# Nanobody mutations at the interface with a bacterial plasmid stabilization protein

Target, a bacterial plasmid stabilization protein: MRYVQWSHDALADLERQVITIAKDNPQAAHRVAKRIRATGDALAEFATGHPGRVSGTYEKSVTRLPYIIAYALSEDATVLTILHVIHTSRNWLADEWPE

Starting nanobody, numbered sequentially along the chain: EVQLLESGGGEVQPGGSLRLSCAASGSITDDDMMSWYRQAPGKQREWVSTIFFRGIKAYAESVKGRFTISRDNAKNTLYLQMSSLRAEDTAVYYCARVIDDPDDPDGGTLYWGQGTLVTVKP

Predicted complex (target, then binder):
């Protein structure tokens, strides 16, 4: 079992998703945020993501929602750092992510 | 059933400060999404701030830098510290809480308080 940490950038991404949704639909905001949190935290036991588009990163889709969690592992794989929460319809370049 | 009770509203001069409290029946957990909304006379209800797991806090642009949301889980209380108050902050402020539905992992029930009036005198 590994330690999962959420980077400043990942928390800022999640804050942005909450703002977008909660303005009009607090129940939907809760559901989305809960699902994203649960997906990220579950990586502590099973790091089930695919190699990401950015070298040295991995991606895990959030089930039934249009979000991806990008993460990296420490050299000994004891620490997993969540780097970003990405909406799947967003245009992005691979070199926009931290190494 | 679930109850939310706001307090701390009142009249204040421009530039003044108030702290709103929202006492929740039952335990608050980090999984609860708790929010403040406000409604000025003749206007639609407007989102003010939300607190979420890991201390994630979000604010409407109109209050960012002036309002601080916080939560004390041991006291089952949500707070809104308001400073640098302006006339446009005059509104009834509502506490909102979404509680997980134990039978539906994707579900949640939205609860509202009765509101507390904040009046900023011009």

Every structure and binding outcome reported here came from computation rather than experiment.

## The CDR loops and the target's basic residues

When D100N was introduced into CDR3, the prediction for binding was no change. Binder Asp100 had formed a hydrogen bond with target His30 and a salt bridge with target Lys34. Asparagine, similar in shape but uncharged, hydrogen-bonded to both and still lay against the lysine, so a neutral polar contact apparently could replace the ion pair. The starting nanobody remained the parent sequence, the best design so far and the basis for the next.

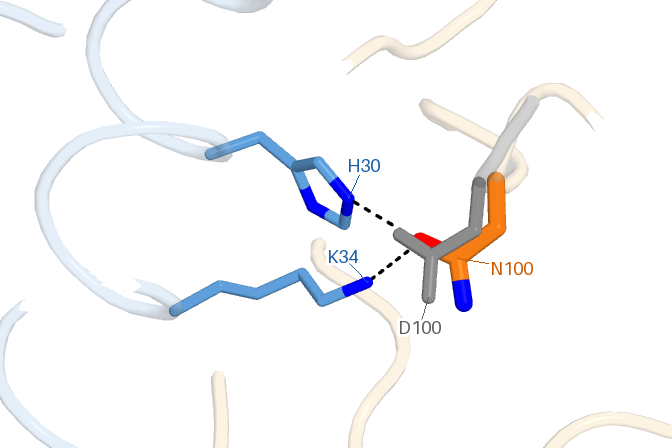
D100N with target His30 and Lys34, showing the old side chain in gray, the new one in orange and target residues in blue. Dashes in these pictures mark polar contacts in a single prediction; the text goes by what most predictions agree on, which may be fewer bonds.

Once F53E was in CDR2, predicted affinity was essentially unchanged. Binder Phe53 had rested against target Leu14 and Arg37. Glutamate gave up the leucine and formed a salt bridge with the arginine, while binder Asp31 lost its own bridge to that residue and binder Arg54 came close to its like charge. One ion pair seemed to have been traded for another, and the mutation was not kept.

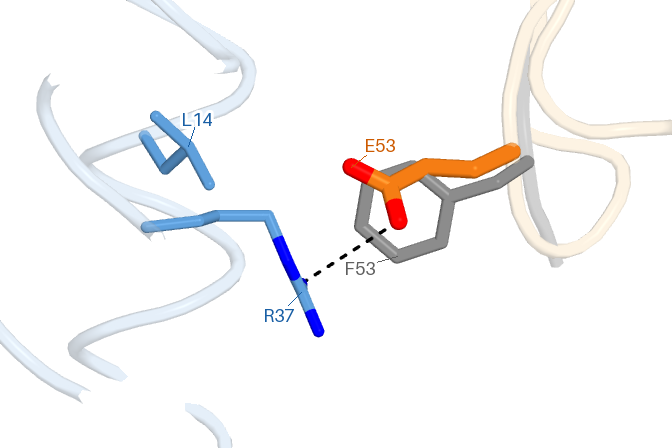
F53E with target Leu14 and Arg37, the previous binder superimposed on the new pose.

The CDR1 mutation D30Q was predicted to be neutral for binding. Neither aspartate nor glutamine made a lasting contact with the target, which probably explained why removing the charge and lengthening the side chain mattered so little. The parent sequence was retained.

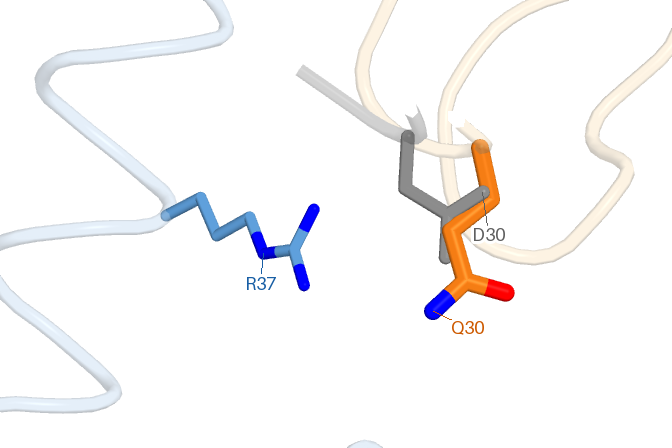
D30Q shown with target Arg37.

Introducing F52V into CDR2 left the computed affinity about the same. Binder Phe52 had lain against target Leu14, Val18 and Ala33, whereas the smaller valine had no stable partner. Binder Ile56 also lost target Glu15, but binder Lys64 formed a salt bridge with that glutamate and binder Phe53 reached target Lys34. These gains may have offset the missing ring. The mutation was not carried forward.

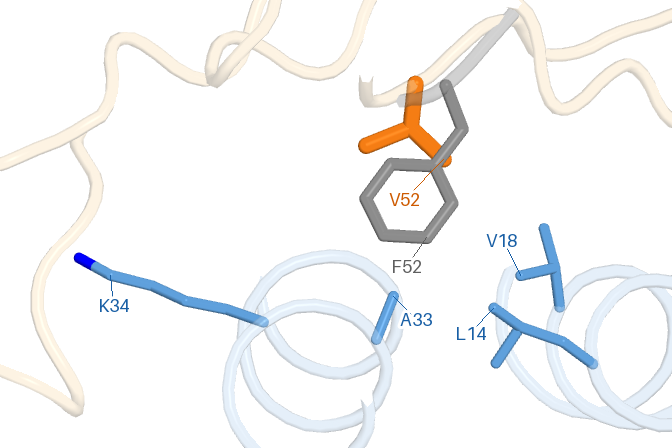
F52V with target Leu14, Val18, Ala33 and Lys34.

When D30N was introduced into CDR1, no change in binding was predicted. Like aspartate and glutamine, asparagine found no consistent partner at this position. New contacts elsewhere, from binder Met33 to target Ala33 and from binder Phe53 to target Trp6, brought no evident benefit, and the parent sequence stood.

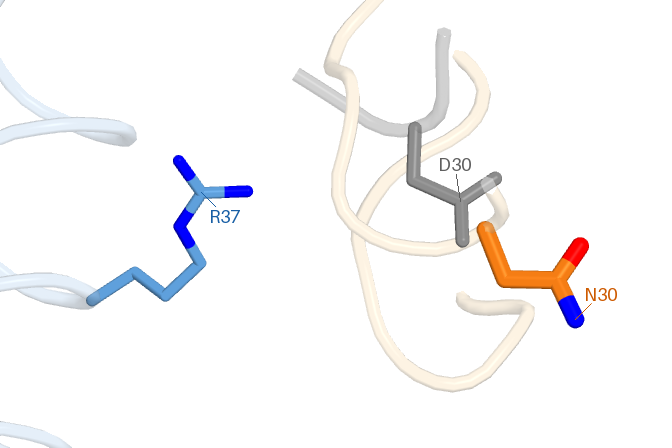
D30N shown with target Arg37.

With M33S in CDR1, modelled affinity stayed level. Binder Met33 had packed against target Ala29 and His30. Serine lost the alanine but kept the histidine and added a hydrogen bond to it. That bond may have balanced the reduced packing, which included the loss of contacts from binder Phe52 to target Leu14 and from binder Ala58 to target Ile19. Methionine was retained.

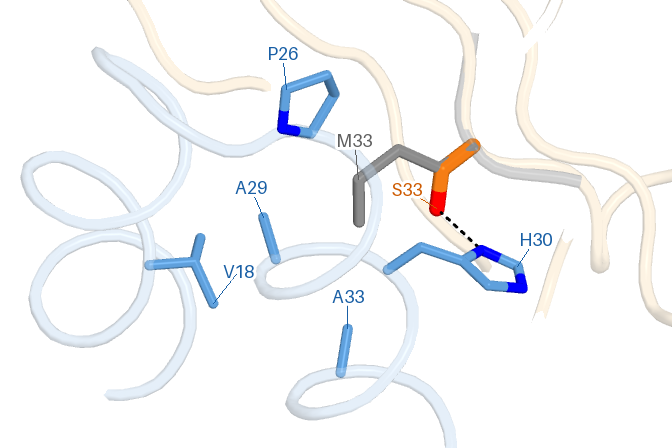
M33S with target Val18, Pro26, Ala29, His30 and Ala33.

D31W, also in CDR1, counted as neutral for predicted binding. The salt bridge between binder Asp31 and target Arg37 gave way to tryptophan packing against the arginine, a common pairing for an aromatic ring. The backbones of binder Asp101, Asp104 and Gly107 gained hydrogen bonds to target Lys34, while binder Phe52 and Val98 lost target Leu14 and Gln27, respectively. The exchanges appeared to cancel, and the design was set aside.

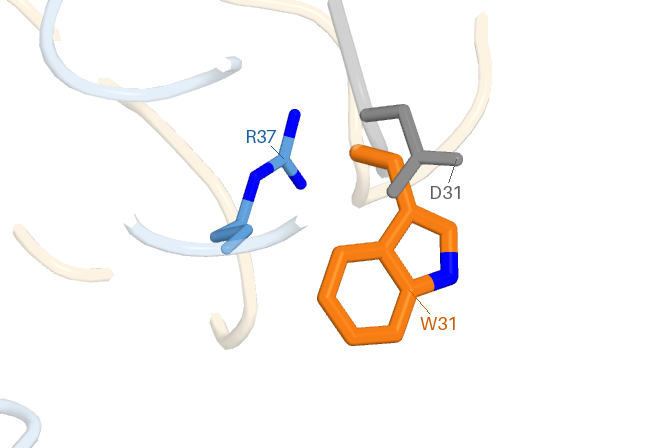
D31W with target Arg37, the previous binder superimposed on the new pose.

## Binder position 52 and CDR3 along the target helix

Introducing F52Y into CDR2 greatly raised predicted affinity. Phenylalanine had contacted target Leu14, Val18 and Ala33, all nonpolar. Tyrosine instead lay against target His30, Ala33 and Arg37 and hydrogen-bonded to the arginine. Because the two side chains differ only by a hydroxyl, that group plausibly secured the ring against this partly polar stretch of helix.

Around it, binder Phe53 took over the contact with target Leu11 from binder Ile56. Binder Asp100 gained packing against target His30, and the backbone of binder Asp101 bonded to target Lys34, although binder Val98 lost target Gln27. This design became the parent sequence.

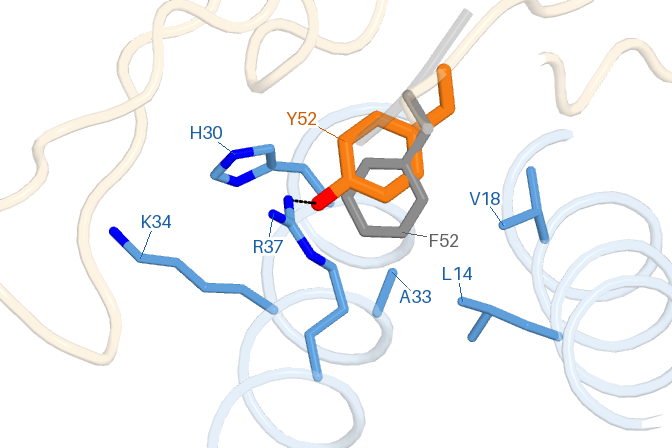
F52Y with target Leu14, Val18, His30, Ala33, Lys34 and Arg37.

When Y52G was introduced at the same site, the prediction was impaired binding. Lacking a side chain, glycine lost the packing against target His30, Ala33 and Arg37, together with the hydrogen bond. Binder Phe53 also lost target Leu11. Since valine had matched phenylalanine earlier, the advantage of tyrosine seemed to lie in its particular placement and hydrogen bonding more than in bulk. Binder Tyr52 was kept.

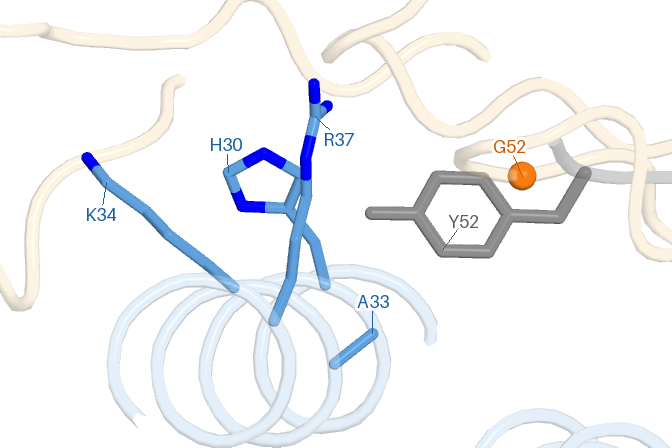
Y52G with target His30, Ala33, Lys34 and Arg37.

Once D100N was placed in CDR3 of the F52Y parent sequence, expected affinity was unchanged. The salt bridge to target Lys34 again became a hydrogen bond, and the bond and packing with target His30 persisted. Binder Ile56 and Ala58 picked up target Leu11 and Glu15, respectively, without evident effect. The charge at binder position 100 thus appeared dispensable in both backgrounds, but the mutation offered no gain and was not adopted.

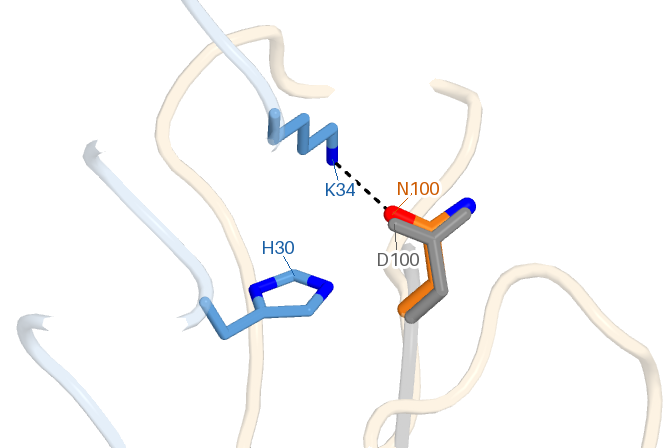
D100N in the F52Y background, with target His30 and Lys34.

G108P in CDR3 was a setback for predicted binding. Proline preserved the backbone hydrogen bond that glycine had made to target Gln27 and added packing against target Gln27, His30 and Arg31. However, binder Asp100 lost its hydrogen bond to target His30, and binder Trp47 and Phe53 lost target Ala22 and Leu11, respectively. The rigid ring may have constrained the loop at the expense of the wider fit. Glycine was retained.

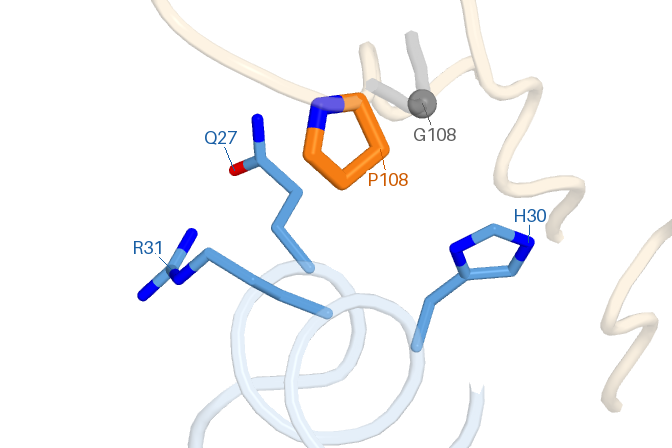
G108P with target Gln27, His30 and Arg31.

## The C-terminal ends of CDR2 and CDR3

Introducing A58R into CDR2 raised the modelled affinity. Alanine had reached only target Ile19, whereas arginine extended along target Glu15, Arg16 and Ile19. It formed no salt bridge, suggesting that its length and packing surface supplied the benefit. Binder Thr50 and Ile56 also gained contact with target Ile19 as binder Trp47 released it, and the binder isoleucine regained target Leu11. Contacts from binder Met33 to target Val18 and from binder Phe53 to target Leu14 were lost. F52Y/A58R became the parent sequence.

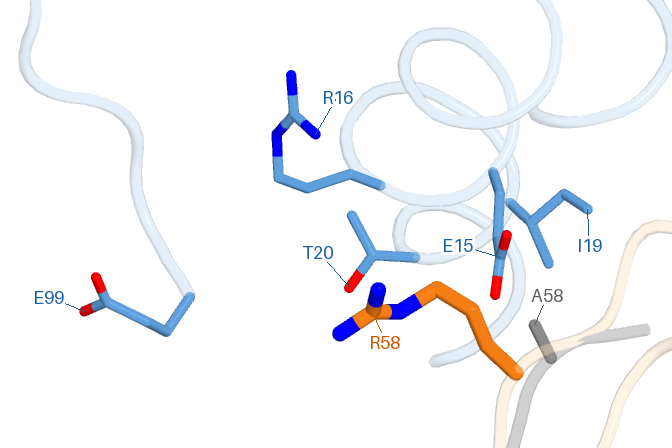
A58R with target Glu15, Arg16, Ile19, Thr20 and Glu99.

When G107N was introduced into CDR3, binding was predicted to weaken. The backbone of binder Gly107 had hydrogen-bonded to target Lys34, and asparagine bonded to target Arg31 instead. Binder Asp31 lost its backbone bond to target His30, and binder Tyr37 and Arg58 lost packing against target Pro26 and Arg16, respectively. As at the neighboring glycine, a new local contact seemed to come at a cost to the rest of the interface. The mutation was dropped.

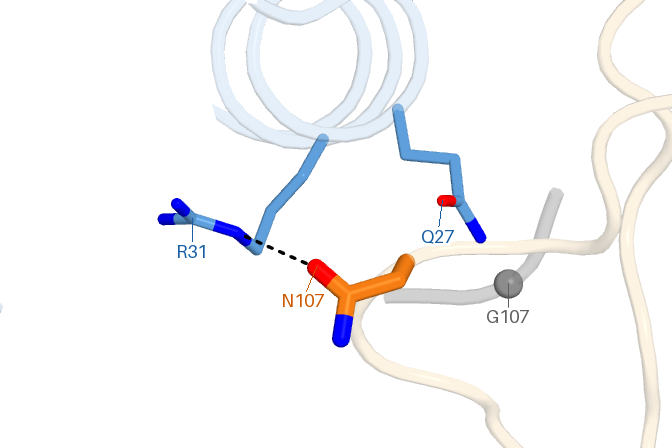
G107N with target Gln27 and Arg31, the previous binder superimposed on the new pose.

With T109N in CDR3, computed affinity held steady. Threonine and asparagine both only grazed target Gln27, so this exchange of polar side chains probably lay too far toward the periphery to matter. Binder Asp100 gained packing against target Lys34 to no apparent advantage, and the parent sequence was kept.

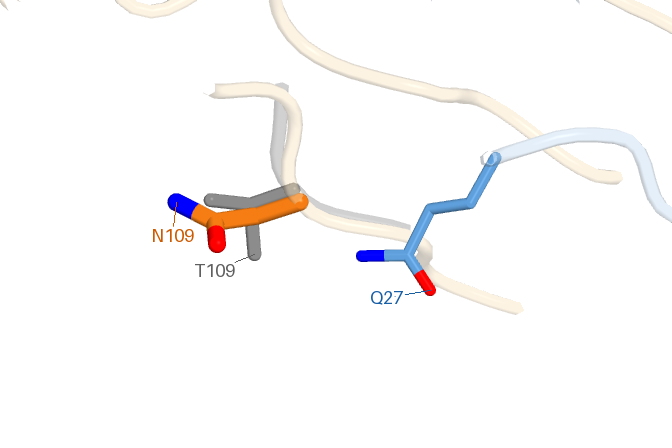
T109N shown with target Gln27.

## CDR2 and the target's nonpolar surface

F53I in CDR2 was a major loss for predicted binding. Binder Phe53 had spanned target Trp6, Leu11 and Arg37, but isoleucine made only glancing contact with target Leu14 and Arg37. Adjacent binder Tyr52 lost both its packing and its hydrogen bond with that arginine, and binder Arg54 lost target Leu11. Glutamate, tolerated here in the starting background, had still engaged target Arg37, so holding that residue may have mattered more than hydrophobicity alone. Phenylalanine was retained.

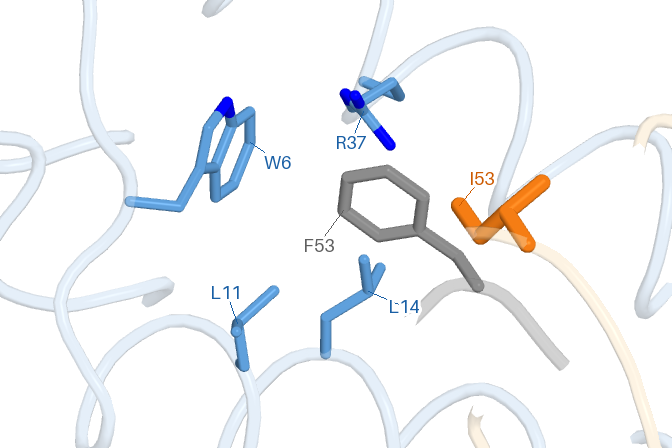
F53I with target Trp6, Leu11, Leu14 and Arg37.

Introducing T50V into CDR2 sharply lowered expected affinity. Binder Thr50 had sat against target Ile19 and Ala22, whereas valine, with a methyl in place of the hydroxyl, held no persistent contact. Binder Ile56 lost target Leu14 and Ile19, and binder Asp31 lost its backbone bond to target His30. Gains that included a salt bridge from binder Arg58 to target Glu15 did not compensate. The contacts did not reveal why so similar a side chain was this disruptive, and the parent sequence was unchanged.

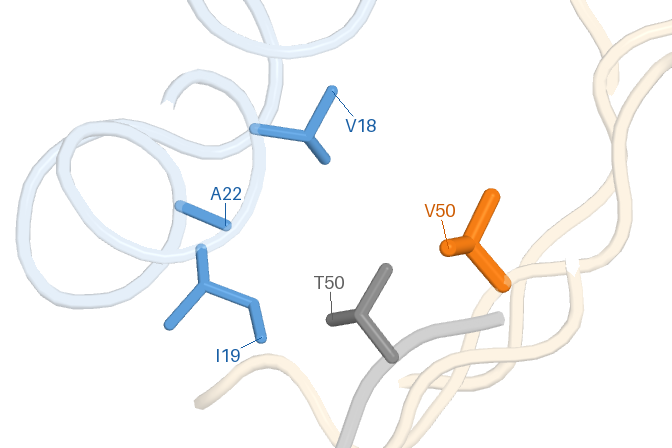
T50V with target Val18, Ile19 and Ala22.

When I56V was introduced into CDR2, the prediction was severely impaired binding. Binder Ile56 had contacted target Leu11, Leu14, Glu15 and Ile19. Valine, one carbon smaller, kept only the glutamate, suggesting that the nonpolar residues lay beyond its reach. Among other shifts, binder framework residues Tyr37 and Trp47 lost target Pro26 and Ala22, respectively. Isoleucine was retained.

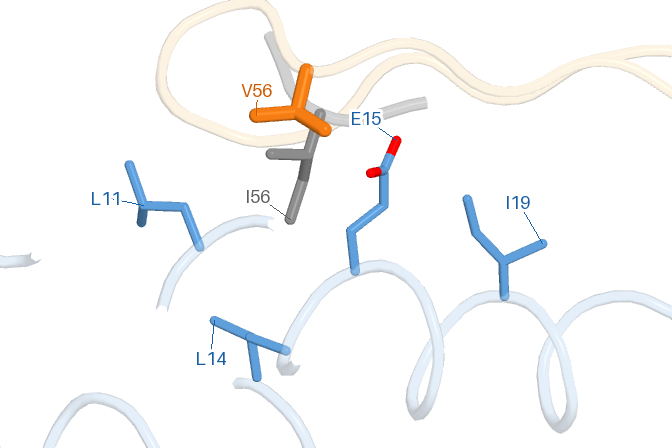
I56V with target Leu11, Leu14, Glu15 and Ile19.

## The interface as a whole

The best design was F52Y/A58R, which had a confidently modelled interface and was predicted to bind far better than the starting nanobody.

Final sequence: EVQLLESGGGEVQPGGSLRLSCAASGSITDDDMMSWYRQAPGKQREWVSTIYFRGIKRYAESVKGRFTISRDNAKNTLYLQMSSLRAEDTAVYYCARVIDDPDDPDGGTLYWGQGTLVTVKP

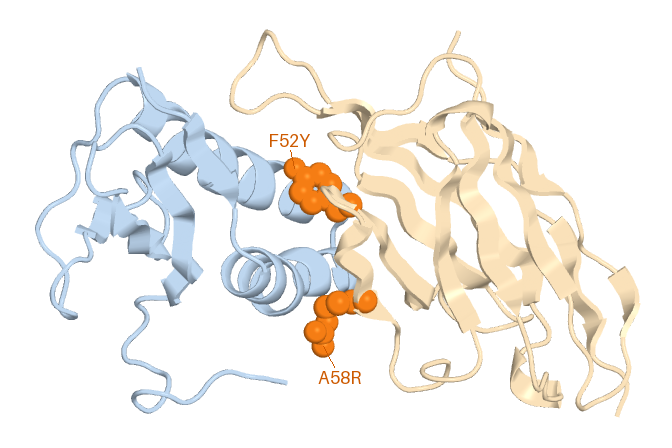
The final complex, with the target in pale blue, the binder in pale orange and the side chains changed by F52Y/A58R as orange spheres.

The predictions favored a binder anchored through CDR2. They preferred tyrosine at position 52, packing against and hydrogen-bonding to target Arg37, with phenylalanine beside it at 53 linking that arginine to target Trp6 and Leu11. The surface around target Ile19 was best served by threonine at 50, the full length of isoleucine at 56 and the long side chain of arginine at 58. Binder Tyr37 and Trp47 extended the interface to target Ala22, Lys23 and Pro26, although neither was varied.

In CDR3, the favored design kept glycines at 107 and 108, whose backbones bonded to target Lys34 and Gln27, and a hydrogen-bonding side chain at 100, where aspartate and asparagine served equally. Binder Asp106 paired with target Arg35 but was not tested. Binder positions 30, 31, 33 and 109 tolerated the mutations tried without benefiting.

The predictions disfavored removing the side chain of binder Tyr52, placing asparagine at 107 or proline at 108, and especially the seemingly conservative CDR2 mutations F53I, T50V and I56V. Overall, they favored precise side-chain fit across the target's helices over added salt bridges or hydrophobicity alone.